# Reading a nanobody interface on a bacterial DUF2249 protein

The target is a bacterial DUF2249 domain-containing protein: MSTELDVRQEPPARRHQLIFETWNRLTPGDAFELVNDHDPKPLYYQFAAEHGGQFEWEPLEEGPETWRIRIARVAA

The starting binder is a nanobody: EVQLVESGGGLVQPGGSLTLSCAASGFTSGYVYDAWYRQAPGKKRELVAGISSSGSTYYDDSVKGRFTISRDNAKNSVYLQMNSLRAEDTAVYYCARRDYRGNRASDKVWGQGTLVTVSS

Co-folded model of the target and the binder:
């Protein structure tokens, strides 16, 4: 069961830190669902650049009000 | 390169039904999000329904209970079953796919559109 991280009530300046703190706590095979109020495309590019081959990105909702993405750490 | 081709549009009376199809071709890897959008004359294109790779669905409130999105992975096709059609459903319907893969996350790919006209 995936943990939900809803950042919609967080100040924008804090959202990036919370997302990567959550990612860093994952063990291989674990996932979380990010809930955001805008398209997280820039975040995807950062994951692709820094963690390529180590993560899965499954969009579950694509707006217009709510973006929800399952972000998983690839199992060993 | 992914290409999307919609079909199934046409003229239908209020209360009628249509099934829209979206055939996808080309290579994809990773997870995709498929969606149907519609654009009525003089209005912005709006999301109607979406479906994730795992089968989670989204519907705009205006179509809940009347429209059903589905996907057949073997045929690489996405469908929109439209029931209880109303005049306000008249629009060009577009399918769209966004895939996320490696360092090459793409913008949304659009089909050419298929016209649905609901009129007496």
């Amino acid at each position: 069961m995936s943990t939900e991280l809803d950042v919609r009530q967080e100040p924008p300046a804090r959202r990036h830190q919370l997302i990567f703190e959550t990612w860093n706590r994952l063990t291989p095979g674990d996932a979380f669902e990010l809930v955001n109020d805008h398209d997280p495309k820039p975040l995807y590019y950062q994951f692709a650049a820094e963690h390529g081959g180590q993560f899965e990105w499954e969009p579950l909702e694509e707006g217009p009000e709510t973006w929800r993405i399952r972000i998983a750490r690839v199992a060993a | 390169e992914v290409q999307l081709v919609e079909s199934g549009g046409g003229l239908v009376q209020p209360g009628g039904s249509l099934t829209l199809s979206c055939a996808a071709s080309g290579f994809t890897s990773g997870y995709v999000y498929d969606a149907w959008y519609r654009q009525a004359p003089g209005k912005k294109r709006e999301l109607v329904a979406g479906i994730s790779s795992s089968g989670s669905t989204y519907y705009d409130d205006s179509v809940k209970g009347r429209f059903t999105i589905s996907r057949d992975n073997a045929k690489n096709s996405v469908y929109l079953q439209m029931n209880s059609l109303r005049a306000e459903d008249t629009a060009v319907y577009y399918c769209a796919r966004r895939d996320y893969r490696g360092n090459r996350a793409s913008d949304k790919v659009w089909g050419q559109g298929t016209l649905v006209t609901v009129s007496s």

The target site runs along a strand from F55 to E62, where four glutamates mix with nonpolar W57, P59 and L60. Nearby lie R68 and R70 on another strand, D39 in a loop, and K41, Y44 and Y45 on a helix. Numbering is sequential along each chain and follows no antibody scheme.

Every structure here, and every gain or loss, is a computed estimate rather than a measurement. Each candidate is built from and compared with the current lead, initially the starting nanobody.

## 1. What does Y33->L/S52->I/Y100->V do?

Binder Y33 lies along target P59 through E62, and binder S52 rests on target L60. Binder Y100 sits against target Y44, W57 and P59 and hydrogen-bonds to E62.

The candidate comes out far behind in the prediction, with no reliable placement. Losing two aromatic surfaces may be costly, but the three effects cannot be separated.

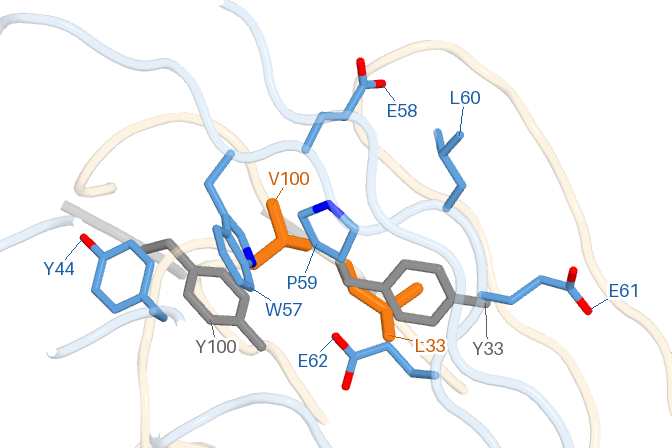
Y33->L/Y100->V is overlaid on the earlier pose near target Y44, W57 and P59, with old side chains gray, new ones orange and target residues blue. Each close-up shows one of several predicted models, with close polar atoms joined by dashes; the text counts only contacts that most of the models share.

## 2. How does S56->R fare?

Binder S56, in CDR2, only grazes target L60.

The replacement is computed to be strongly favorable and becomes the current lead. The arginine lies against target L60 and E61 and forms a salt bridge with E61, while binder Y58 gains contact with target P64. Its length and charge probably exploit a surface that serine cannot reach, outweighing repulsion from nearby target R68.

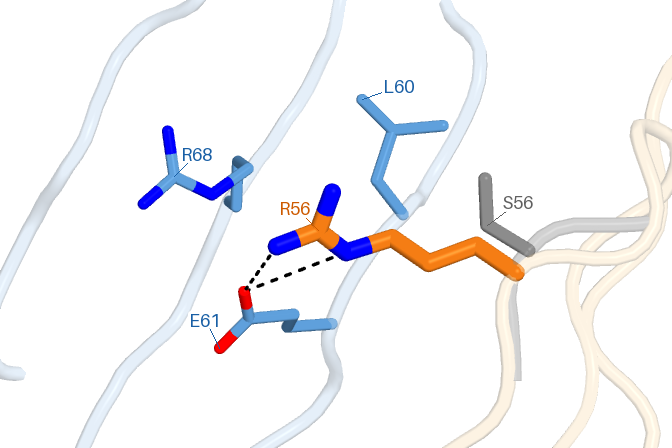
S56->R is shown with target L60, E61 and R68.

## 3. What follows from S52->T/Y100->E/S106->G?

Binder S52 touches target L60, and binder Y100 engages target Y44, W57, P59 and E62. Binder S106 leans on target K41 and hydrogen-bonds to Y45.

This candidate falls far behind in the prediction. The nanobody docks differently: T52 still meets target L60, E100 finds no stable partner, and G106 brushes target G29. Glutamate plausibly suits neither the nonpolar patch nor neighboring target E62, though its effect is not isolated.

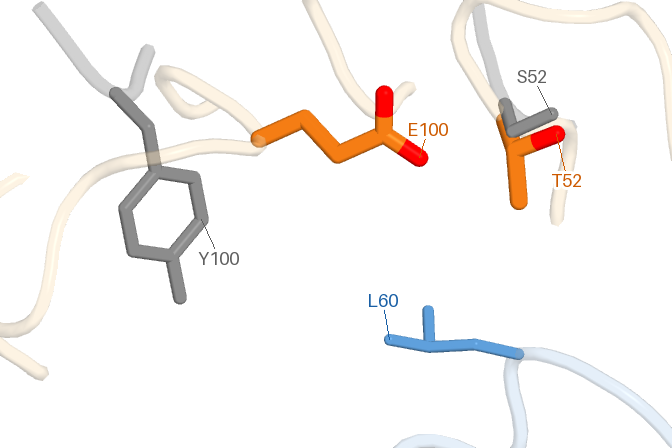
Y100->E/S52->T appears with target L60, the old binder overlaid on the new pose.

## 4. What about Y100->R?

Binder Y100, in CDR3, sets its ring against target Y44, W57 and P59 and bonds to E62.

Arginine is computed to be highly unfavorable, and no dependable pose emerges. Although its charge could complement target E62, its flexible chain probably cannot reproduce the ring's fit.

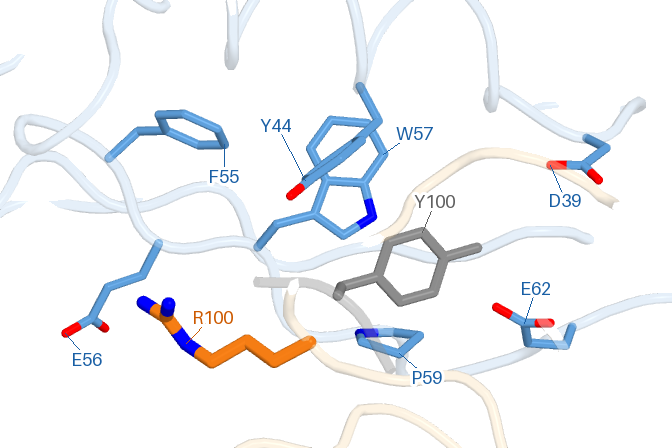
Y100->R is overlaid on the earlier pose near target D39, Y44, W57 and E62.

## 5. What happens with S52->Y?

Binder S52, a small CDR2 residue, sits against target L60.

The prediction puts this candidate far behind, with its placement uncertain. A likely explanation is that the loop lies too close to the target strand to accommodate a ring here.

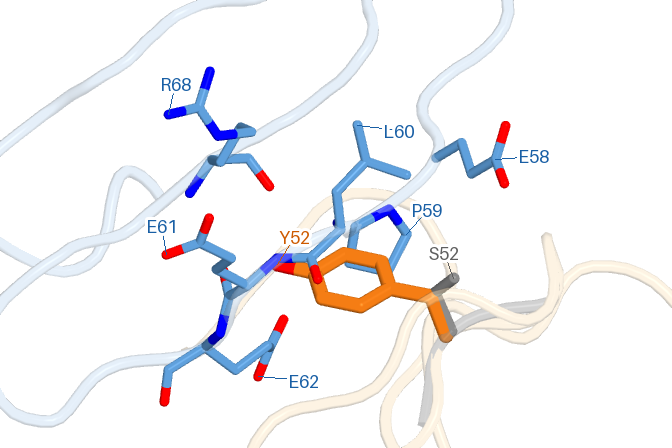
S52->Y is overlaid on the earlier pose beside target E58 through E62.

## 6. How does V32->M/S53->T/R98->L compare?

Binder V32 and S53 lightly touch target P59 and E58, respectively. Binder R98 forms salt bridges with target D39 and E62.

The combination is computed to be strongly unfavorable. M32 has no lasting contact, T53 still skims target E58, and L98 rests on target E62 without either salt bridge. Binder Y100 also loses its hydrogen bond to target E62, and binder Y58 leaves target P64. Lost charge pairing is a plausible cause, though the other replacements may contribute.

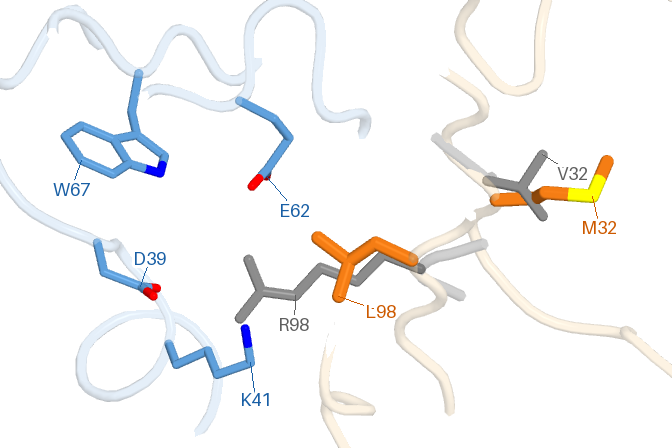
R98->L/V32->M is shown with target D39, K41, E62 and W67.

## 7. What does Y100->N do?

Binder Y100 combines a hydrogen bond to target E62 with packing against target Y44, W57 and P59.

Asparagine comes out far behind in the prediction and yields no trustworthy pose. It can form hydrogen bonds, but is probably too short and polar to cover this patch.

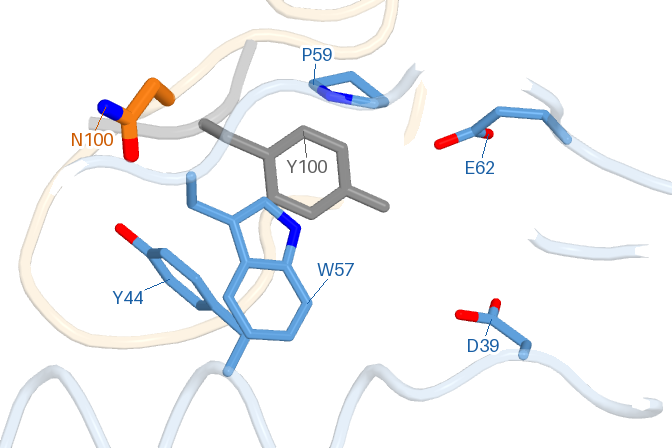
Y100->N is overlaid on the earlier pose near target Y44, W57, P59 and E62.

## 8. And Y100->M?

The ring of binder Y100 meets target Y44, W57 and P59, alongside its bond to target E62.

Methionine, too, is computed to be very unfavorable, leaving the docking unresolved. Hydrophobicity alone seems insufficient, since methionine offers neither a flat aromatic face nor a hydroxyl.

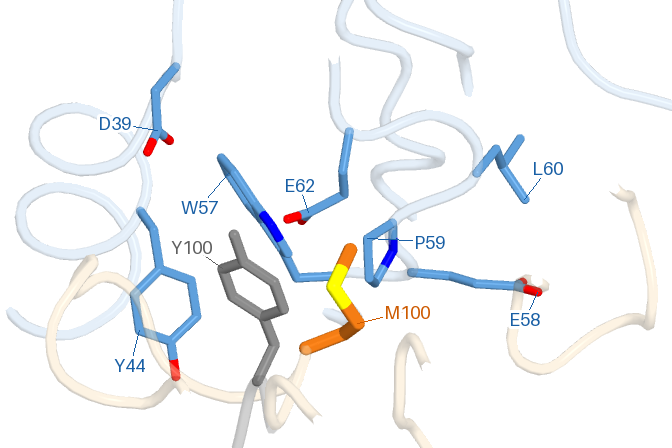
Y100->M is overlaid on the earlier pose among target Y44, W57, P59 and E62.

## 9. How does Y31->L fare?

Binder Y31, in CDR1, hydrogen-bonds to target E56 and R70 and lies against E56 and E58.

The candidate comes out behind in the prediction. Leucine makes only a glancing contact with target W57, and probably lacks the reach and polar tip that suit this charged surface.

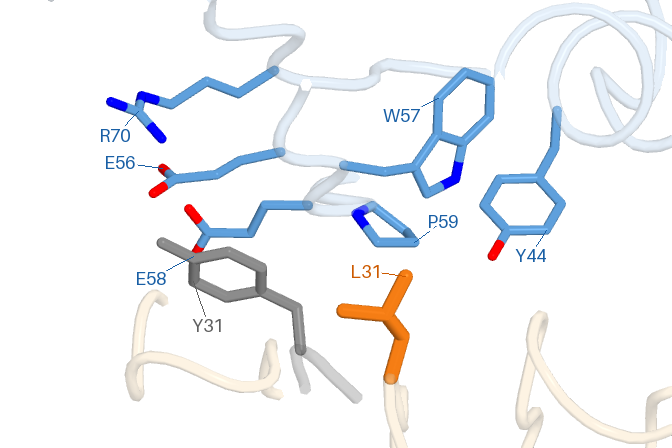
Y31->L is shown with target E56, W57, E58 and R70.

## 10. What follows from Y31->F/S54->G/R56->G?

Binder Y31 bonds to target E56 and R70. Binder S54 makes backbone and side-chain hydrogen bonds to target E58, and binder R56 pairs with target E61.

Together the replacements are computed to be highly unfavorable, with no convincing pose. Each removes a polar group used at the interface, so the losses may add up.

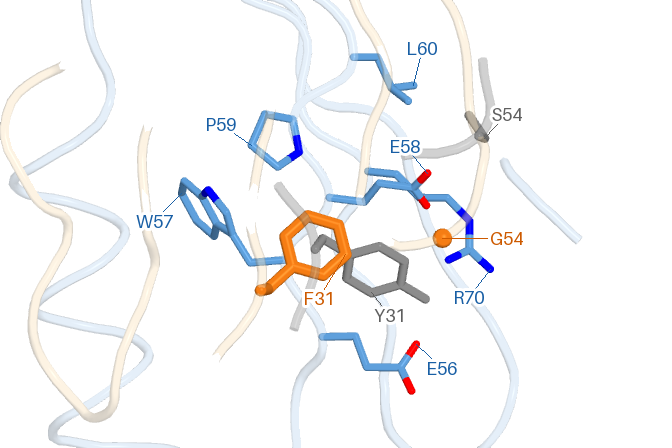
Y31->F/S54->G appears beside target E56, E58, L60 and R70.

## 11. What happens with R56->N/Y100->F/K108->Q?

Binder R56 contacts target L60 and E61, while binder Y100 covers the patch around target W57 and bonds to E62. Binder K108 has no regular partner.

The prediction places this candidate far behind and gives no secure docking. Phenylalanine keeps the ring without the hydroxyl, but because the charge of binder R56 also disappears, the hydroxyl's value remains unknown.

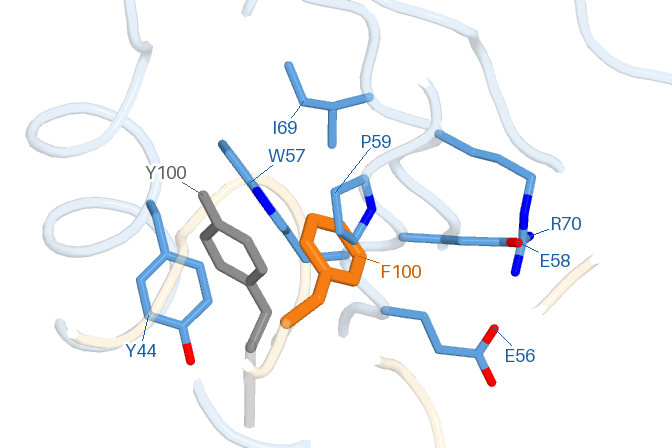
Y100->F is overlaid on the earlier pose near target Y44, W57 and P59.

## 12. How does S54->N/R56->Q/R101->Q compare?

Binder S54 hydrogen-bonds to target E58, binder R56 pairs with target E61, and the backbone of binder R101 bonds to target Y44.

The set is computed to be strongly unfavorable, and its pose is uncertain. Removing two positive charges may weaken predicted attraction to this acidic site, though no single replacement can be blamed.

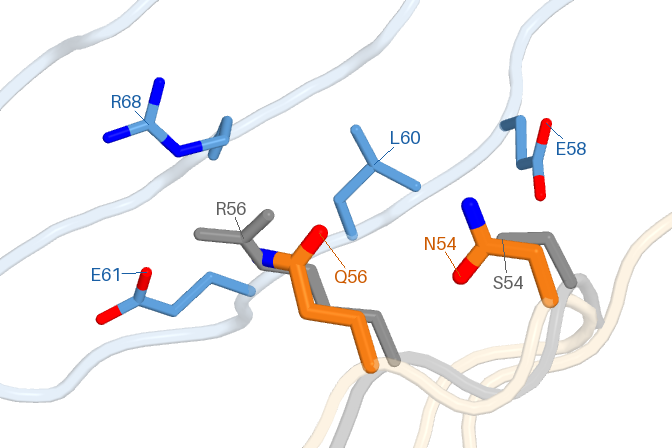
R56->Q/S54->N is shown with target E58, L60, E61 and R68.

## 13. What about Y31->N?

Binder Y31 spans target E56 and E58, with hydrogen bonds to E56 and R70.

Asparagine ends up behind in the prediction. It bonds to the backbone of target W57, and binder Y33, Y37 and S52 gain hydrogen bonds too. However, binder S52 loses its packing on target L60, and binder R56 its packing and salt bridge with target E61. The new bonds apparently do not repay those losses and the missing ring.

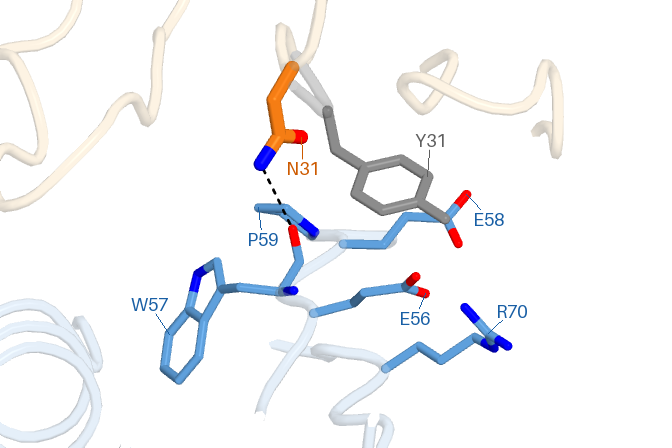
Y31->N appears with target E56, W57, E58 and R70.

## 14. What does A105->S do?

Binder A105, in CDR3, rests on target Y44, and its backbone bonds to target Y45.

Serine comes out ahead in the prediction and joins R56 in the current lead. It holds no steady target contact itself. Binder Y100 and D107 gain packing against target K41, while binder G102 loses its backbone bond to target Y44. The loop may settle differently, but the contacts do not clearly explain the gain.

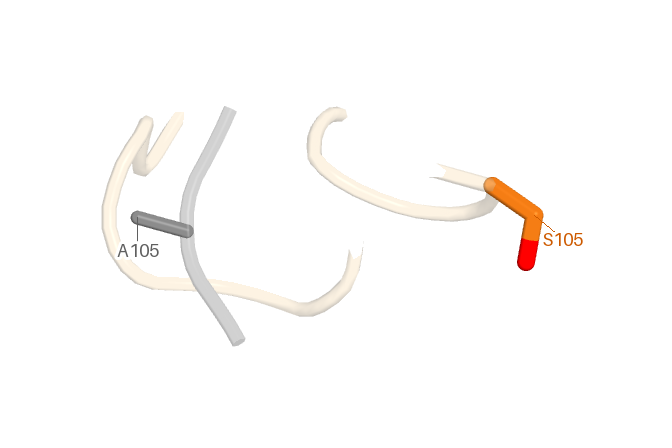
A105->S is shown with the old binder overlaid on the new pose and no target residue close enough to draw.

## 15. How does S52->L fare?

Binder S52 lies against the nonpolar target residue L60.

Leucine is computed to be very unfavorable, with no reliable placement. Two leucines are chemically compatible, so this result, like that for tyrosine, suggests a shortage of room.

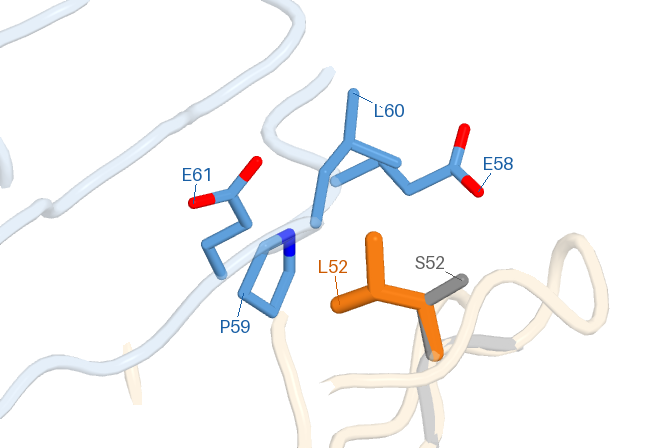
S52->L is overlaid on the earlier pose beside target E58 through E61.

## 16. What follows from Y31->N/R98->E/N103->Y?

Binder Y31 bonds to target E56 and R70, binder R98 bridges target D39 and E62, and binder N103 just brushes target Y45.

This candidate lands far behind in the prediction, without a settled pose. Glutamate at position 98 would probably repel both former partners. Y31->N is already unfavorable alone in candidate 13, however, so the cost may be shared.

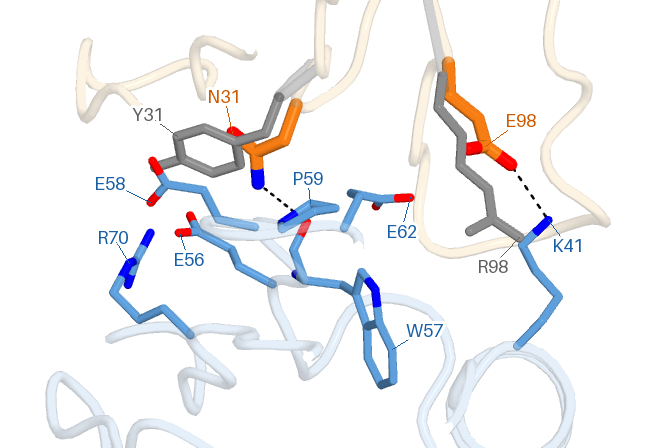
Y31->N/R98->E is shown with target K41, E56, E62 and R70.

## 17. What happens with S54->Y?

Binder S54 holds target E58 through backbone and side-chain hydrogen bonds.

The replacement is computed to be highly unfavorable, and no credible docking emerges. A rigid, uncharged ring may sacrifice serine's short-range bonding while offering the glutamate little in return.

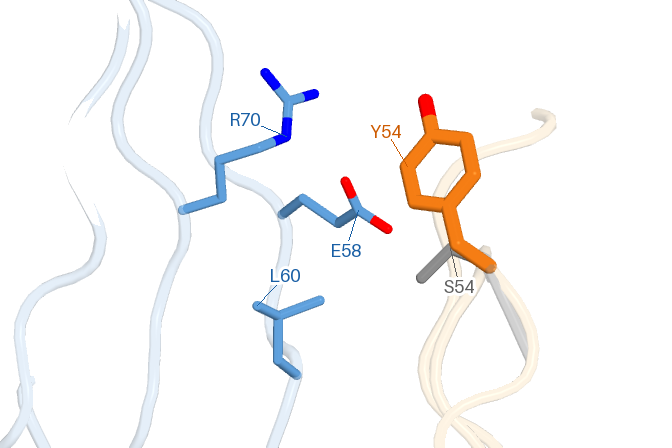
S54->Y is overlaid on the earlier pose near target E58, L60 and R70.

## 18. How does Y31->E/R56->H/R104->G compare?

Binder Y31 engages target E56, E58 and R70, and binder R56 engages target L60 and E61. Binder R104 lies on target Y45, its backbone bonded to target K41.

The combination comes out behind in the prediction. E31 rests on target W57, H56 keeps target L60 but not E61, and the G104 backbone bonds to target Y45. Binder Y33 and S52 gain hydrogen bonds, while binder Y58 and D107 lose packing. The missing salt bridge and a more negative binder plausibly suit this acidic strand less well.

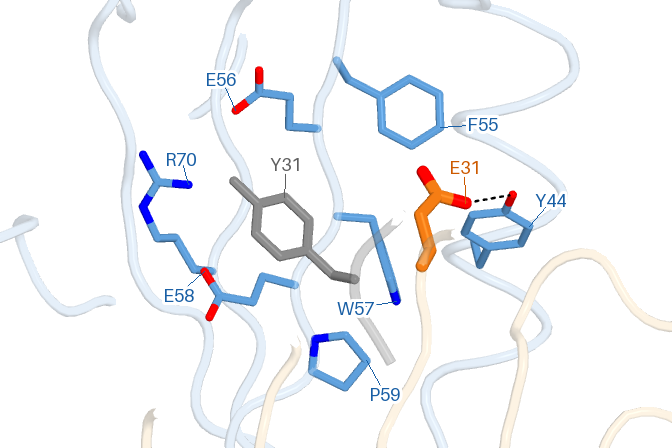
Y31->E appears with target E56, W57, E58 and R70.

## 19. What does S54->R/R104->P/K108->N do?

Binder S54 hydrogen-bonds to target E58, binder R104 contacts target K41 and Y45, and binder K108 has no consistent partner.

The candidate is computed to be favorable and becomes the current lead. R54 forms a salt bridge with target E58 and lies on L60, despite nearby target R70. P104 and N108 make no lasting contact.

Elsewhere, binder R101 gains a bond to the backbone of target F55, binder S105 a backbone bond to target Y45, and binder S106 packing on target K41. Binder R98 no longer sits near that lysine's like charge, although binder Y100 loses contact with it and binder Y31 loses its bond to target R70. Arginine's flexibility and charge may help where tyrosine does not, but proline could also reshape CDR3, so the credit belongs to the set.

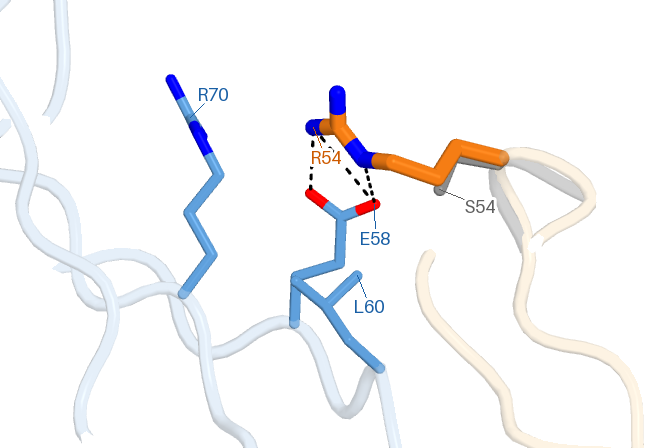
S54->R is shown with target E58, L60 and R70.

## Which design stands best overall?

Candidate 19 carries S54->R/S56->R/R104->P/A105->S/K108->N and comes out far ahead of the start in the prediction, with a confidently modelled interface.

Its sequence is: EVQLVESGGGLVQPGGSLTLSCAASGFTSGYVYDAWYRQAPGKKRELVAGISSRGRTYYDDSVKGRFTISRDNAKNSVYLQMNSLRAEDTAVYYCARRDYRGNPSSDNVWGQGTLVTVSS

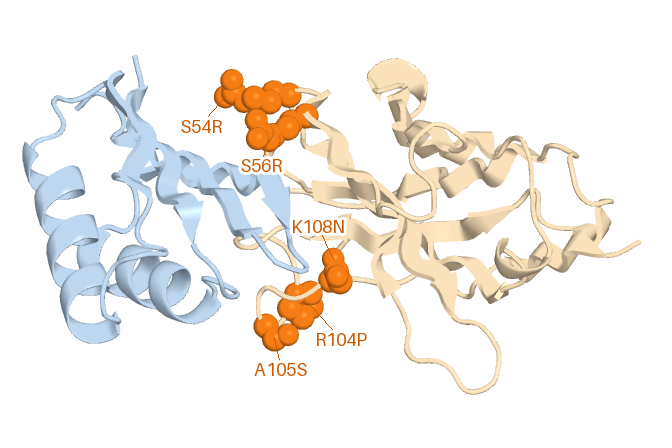
The whole final complex shows the target in pale blue and the binder in pale orange, with side chains that differ from the start as orange spheres.

## What does this target want from a binder?

The predictions favor long, positive side chains facing the target's acids: binder R56 at target E61, binder R54 at target E58, and binder R98 at target D39 and E62. The evidence is cleanest for R56, the only one of these arginines tested alone.

They also favor tyrosine at binder position 100, covering target P40, Y44, W57 and P59 while bonding to E62, and at position 31, against target E56 and E58. Binder Y33 lines the strand, though its contribution is never isolated. Small S52 suits the close approach to target L60. Serine is preferred over alanine at binder position 105, in a stretch where S106 contacts target K41 and Y45 and D107 pairs with K41.

The predictions discourage bulk at binder position 52, tyrosine at 54, nonaromatic replacements at 31 or 100, and combinations that strip positive charge from 56 or 98. Extra hydrogen bonds are no assurance of a predicted gain when packing and salt bridges are lost in exchange.